# Reading side-chain swaps in a minibinder against a DinB-like protein

The target is a DinB-like domain-containing protein from Bacteroidota, possibly a single domain of it.

Target sequence: MDSTDRQSLFAQAFDTFKAFDNLTVSSSGAEQQAFPTTIWQILQHLLVWQTHQLAQLQGIAAAEGFDETRSWDMARVPSSEAALQAAVTQFQQQLVELQTWASGAKGDAQQVLTQGVILQDVALHLSFHLGEVVLMRRLQGSYPLPTHMREFLQA

Its site is mostly helical, mixing hydrophobic surface with histidines and charged side chains, and is bordered by a loop. A 69-residue minibinder meets it with its second and third helices.

Starting binder: SEEVEKRKKSVLEMLDFAAENTKSLDLKRGFKQNREYFVKYSDNPEVLDFYEDIMKKAVKLIILSKLSQ

All structures and binding effects here are computed predictions, not measurements. Each mutant is made from, and compared with, the best design so far, called the parent.

## 1. N34R

The N34R mutant's predicted affinity decreases. In the parent, Asn34 on helix 2 rests against target Phe128 and hydrogen-bonds to target Glu132. Arginine might seem a natural partner for glutamate, but the mutant has no reliable modelled pose, so its side chain may be too long here.

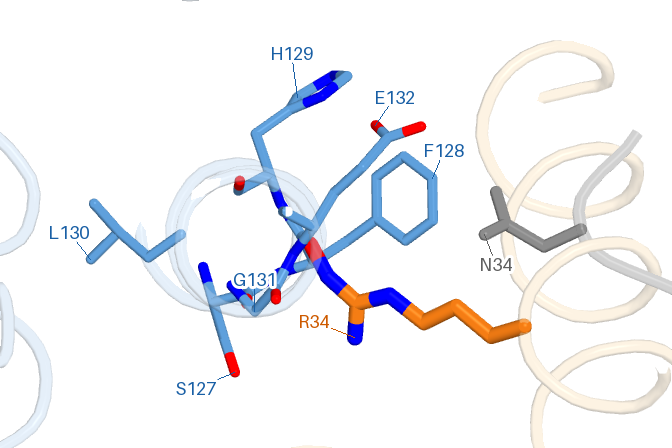
N34R near target Phe128 and Glu132, with the old side chain gray, the new one orange and target residues blue. Each close-up shows one of several predicted models, with close polar atoms joined by dashes; some don't hold up in repeat predictions, and the text doesn't count them.

## 2. Y37M

Benchmarked against the parent, Y37M ranks lower for predicted binding. Binder Tyr37, on helix 2, lies against Ala34 and Phe35 of the target loop. Methionine's placement is uncertain, but a flexible chain is plausibly a poor substitute for a broad ring.

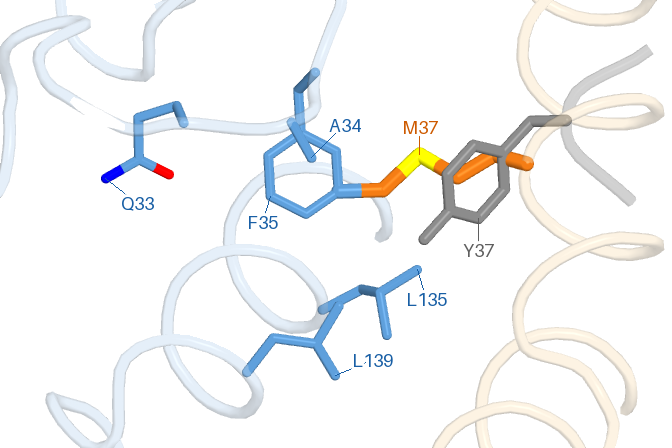
Y37M beside target Gln33, Ala34 and Phe35.

## 3. T22I

With T22I applied, binding is expected to be greatly reduced. Thr22 sits in a binder loop and only grazes target Leu124, and the mutant cannot be placed with confidence. Contacts do not explain the loss; perhaps the threonine hydroxyl helps shape the loop.

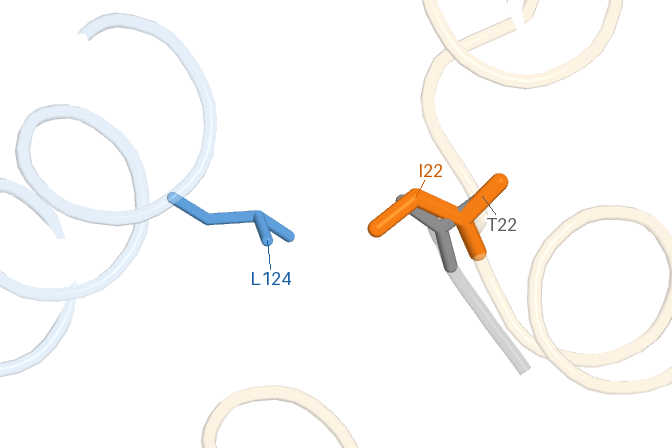
T22I near target Leu124.

## 4. S65Q

What S65Q does, basically, is give predicted binding a large boost. Ser65, on binder helix 3, touches and hydrogen-bonds to target Gln120. Glutamine still leans on that residue but bonds to target Asp121 instead, suggesting that its longer reach finds a better, charged partner. This mutant becomes the parent.

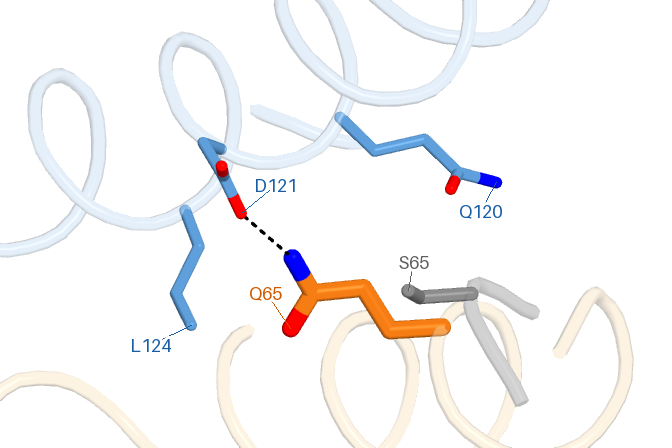
S65Q with target Gln120, Asp121 and Leu124.

## 5. D26E

The D26E mutant's computed affinity falls sharply. Asp26, on binder helix 2, hydrogen-bonds to target His45, Trp72 and His125. It also contacts target Trp49 and Glu68, with a backbone hydrogen bond to the latter. Glutamate keeps the charge but yields no dependable pose, probably because an extra methylene pushes the carboxylate out of this network.

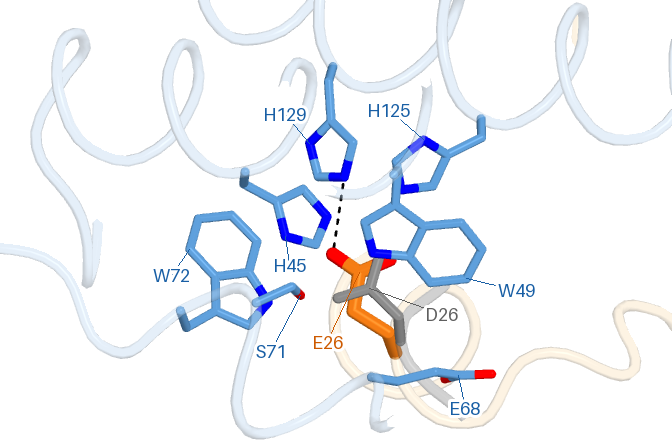
D26E among target His45, Trp49, Glu68, Trp72 and His125.

## 6. F31V

Compared with the parent, F31V ranks lower for modelled binding. Phe31 on binder helix 2 meets target Phe128, as does valine, though presumably over less surface. Elsewhere, binder Leu27, Tyr41 and Leu61 lose contact with target His125, Gln33 and Ala13, respectively, while binder Asp26 gains packing against target Trp72.

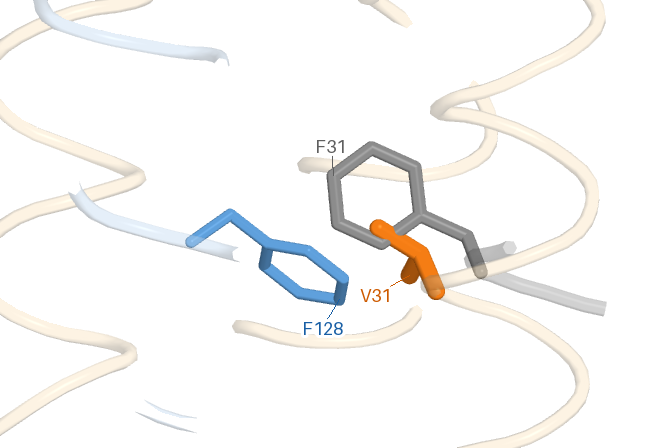
F31V beside target Phe128.

## 7. N34H

With N34H in place, predicted binding is much weaker. Histidine keeps asparagine's contacts with target Phe128 and Glu132, hydrogen bond included, and adds target Phe35. Binder Asp26 settles against target Trp72, while binder Tyr41 loses its packing against target Gln33. These shifts hardly explain so large a drop, though together with N34R they suggest that larger side chains fit poorly.

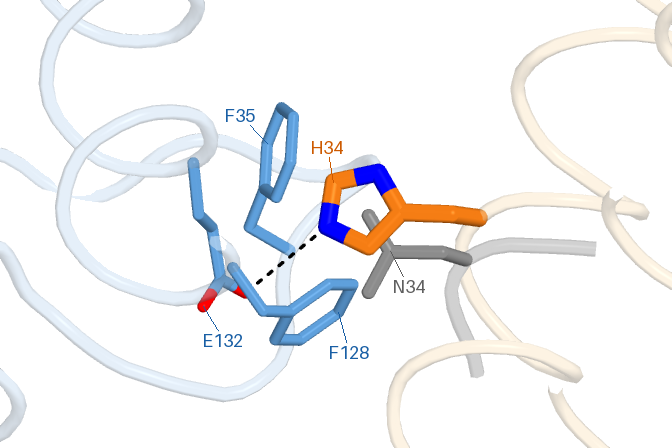
N34H with target Phe35, Phe128 and Glu132.

## 8. L27F

What L27F does is cut expected binding severely. Leu27, on binder helix 2, nestles against target Leu124, His125 and Phe128. No trustworthy pose emerges with phenylalanine, which is also hydrophobic but may be too bulky and rigid for this space.

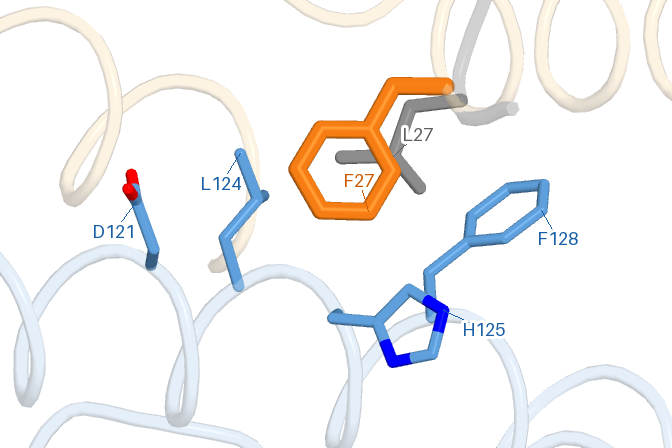
L27F among target Leu124, His125 and Phe128.

## 9. L61M

The L61M mutant's modelled affinity decreases. Leu61, on binder helix 3, touches target Ala13, Ala123 and Leu124. Methionine keeps these partners, and binder Gln65 even gains a hydrogen bond to the backbone of target Gln120. The contacts leave the decline unexplained, although holding a more flexible chain still may carry a cost.

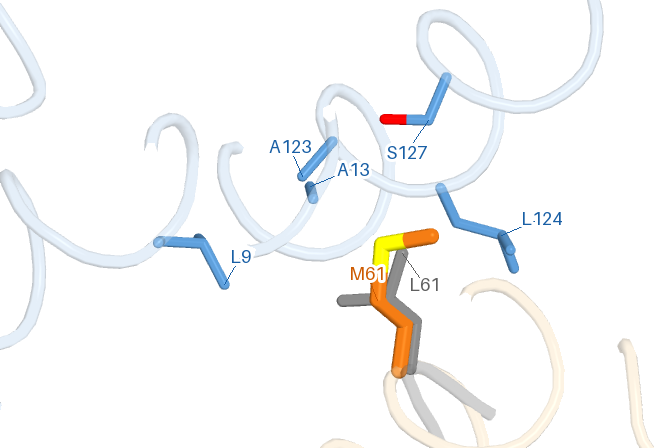
L61M near target Ala13, Ala123 and Leu124.

## 10. L61V

Set against the parent, L61V ranks far lower for predicted binding. Valine keeps target Leu124 and picks up Leu9, but loses Ala13 and Ala123. Binder Tyr37 gains contact with target Leu135, while binder Tyr41 stops resting on target Gln33. Both swaps at position 61 suggest that leucine's particular length and branching matter.

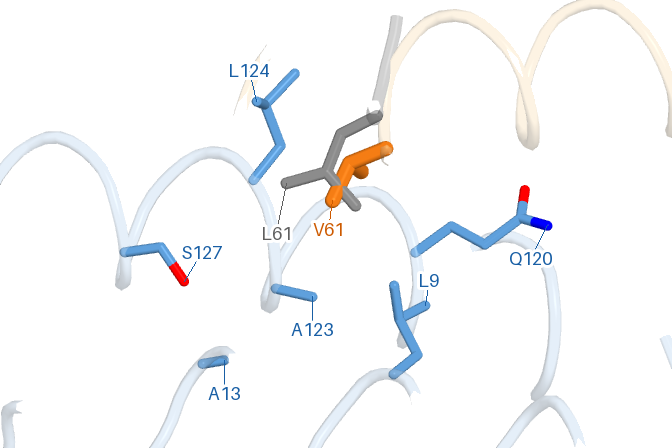
L61V with target Leu9, Ala13, Ala123 and Leu124.

## 11. F31W

With F31W applied, computed binding is strongly reduced. The parent's Phe31 lies against target Phe128, whereas tryptophan leaves the pose in doubt. Since valine also loses ground, this spot seems sized for a phenyl ring.

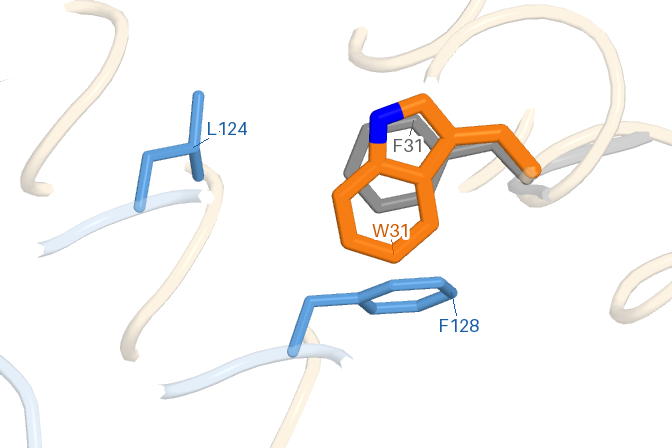
F31W laid onto the parent's pose, beside target Leu124 and Phe128.

## 12. D26L

In essence, D26L takes a heavy toll on predicted binding. Leucine branches like aspartate, but its side chain cannot hydrogen-bond to target His45, Trp72 or His125, and the mutant finds no convincing pose. Together with D26E, this implies a need for both polar chemistry and short reach.

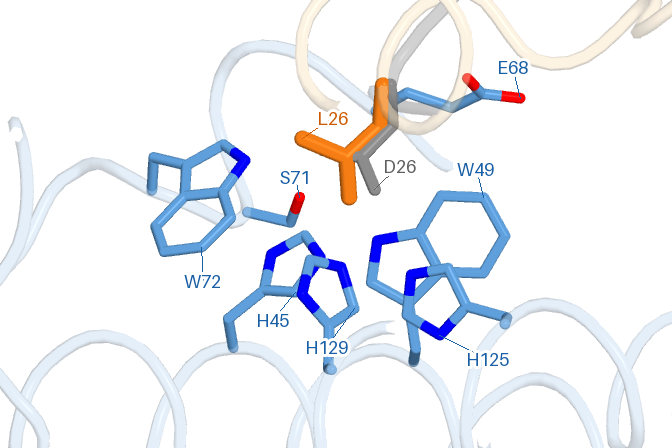
D26L laid onto the parent's pose, among target His45, Trp72 and His125.

## 13. E46I

The E46I mutant's predicted affinity increases. Glu46, on binder helix 3, has no consistent target contact, while isoleucine brushes target Leu135 and Leu139. Elsewhere, binder Gln33 loses touch with target Pro36. The new contacts are light, so the benefit may come partly from removing a charge beside hydrophobic surface. E46I joins S65Q in the parent.

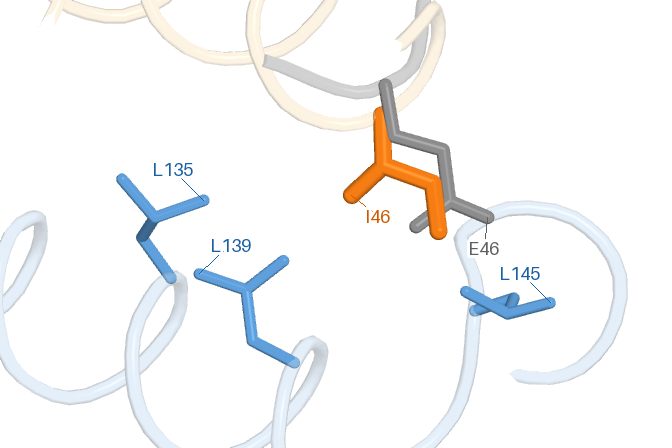
E46I near target Leu135, Leu139 and Leu145.

## 14. F50Q

Benchmarked against the parent, F50Q ranks far higher for computed binding. Phe50, on binder helix 3, covers target Gly131, Val134 and Leu135. Glutamine retains only Leu135 of these, but contacts and hydrogen-bonds to target Arg138. An amide plausibly suits this boundary between hydrophobic and charged surface.

Other shifts may contribute. Binder Gln33 regains target Pro36, binder Asn34 reaches target Phe35, and binder Tyr41 bonds to the backbone of target Gln33. Meanwhile, binder Asp26 loses a hydrogen bond to target His129, and binder Tyr37 and Tyr41 leave target Ala34. F50Q is carried forward.

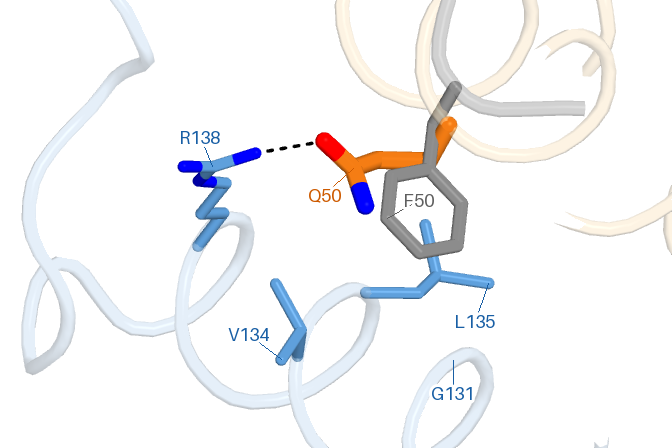
F50Q with target Gly131, Val134, Leu135 and Arg138.

## 15. K60T

With K60T applied, binding is expected to be roughly maintained. Lys60, on binder helix 3, rests on target Gln12, which threonine scarcely reaches. That contact apparently contributes little, and the parent keeps lysine.

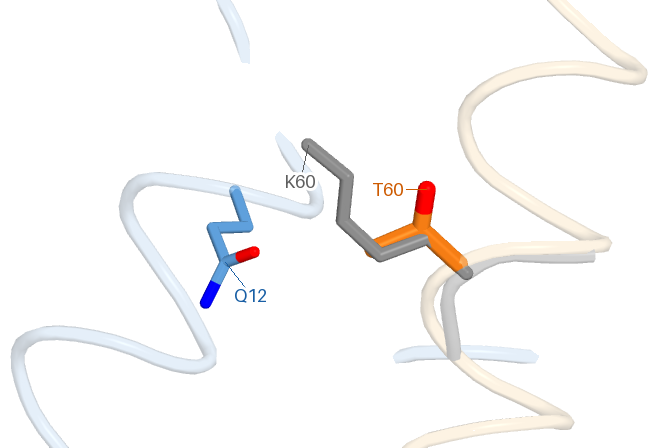
K60T beside target Gln12.

## 16. Y37W

What Y37W does, basically, is leave predicted binding about where it was. In the current parent, Tyr37 touches target Gln33 and Phe35 and hydrogen-bonds to the former. Tryptophan keeps Phe35 and trades Gln33 for target Leu135 and Leu139, while binder Asn34 loses packing against target Phe35 and Glu132. Gains and losses seem to cancel, and tyrosine stays. Given Y37M, a large aromatic ring may be what matters.

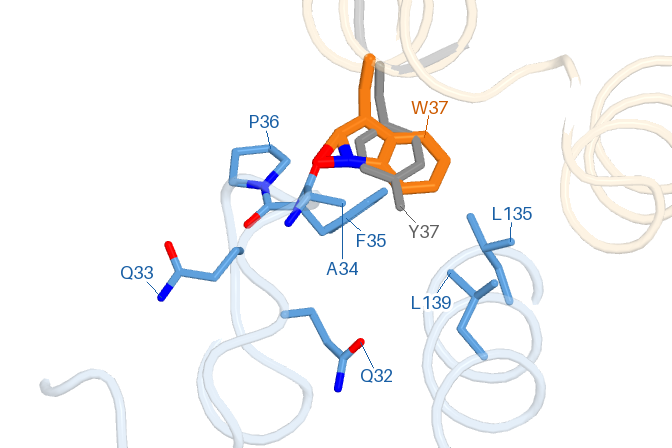
Y37W among target Gln33, Phe35, Leu135 and Leu139.

## The resulting design

The best design carries S65Q, E46I and F50Q. It ranks far above the start for predicted binding, and its interface is modelled with confidence.

Final binder: SEEVEKRKKSVLEMLDFAAENTKSLDLKRGFKQNREYFVKYSDNPIVLDQYEDIMKKAVKLIILQKLSQ

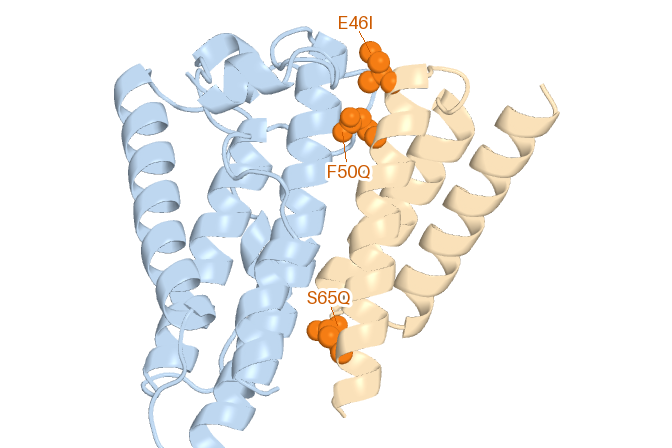
The whole final complex, with the target pale blue, the binder pale orange and side chains that differ from the start as orange spheres.

## What this target wants from a binder

On binder helix 2, the predictions favor a closely fitted core. It consists of short, acidic Asp26 among target His45, Trp72 and His125, hydrophobic Leu27 and Phe31 against target Phe128, and compact Asn34 bonding to target Glu132. Binder position 37 takes tyrosine or tryptophan beside the target loop.

On helix 3, they favor leucine at 61, isoleucine at 46 near target Leu139, and glutamines at 50 and 65 that reach target Arg138 and Asp121, respectively. Position 60 accepts lysine or threonine.

The predictions argue against enlarging binder residues 26, 27, 31 or 34, shrinking 31 or 61, placing methionine at 37 or 61, or making Thr22 or Asp26 hydrophobic. They favor preserving the core and matching the side chains around it to the nearby target chemistry.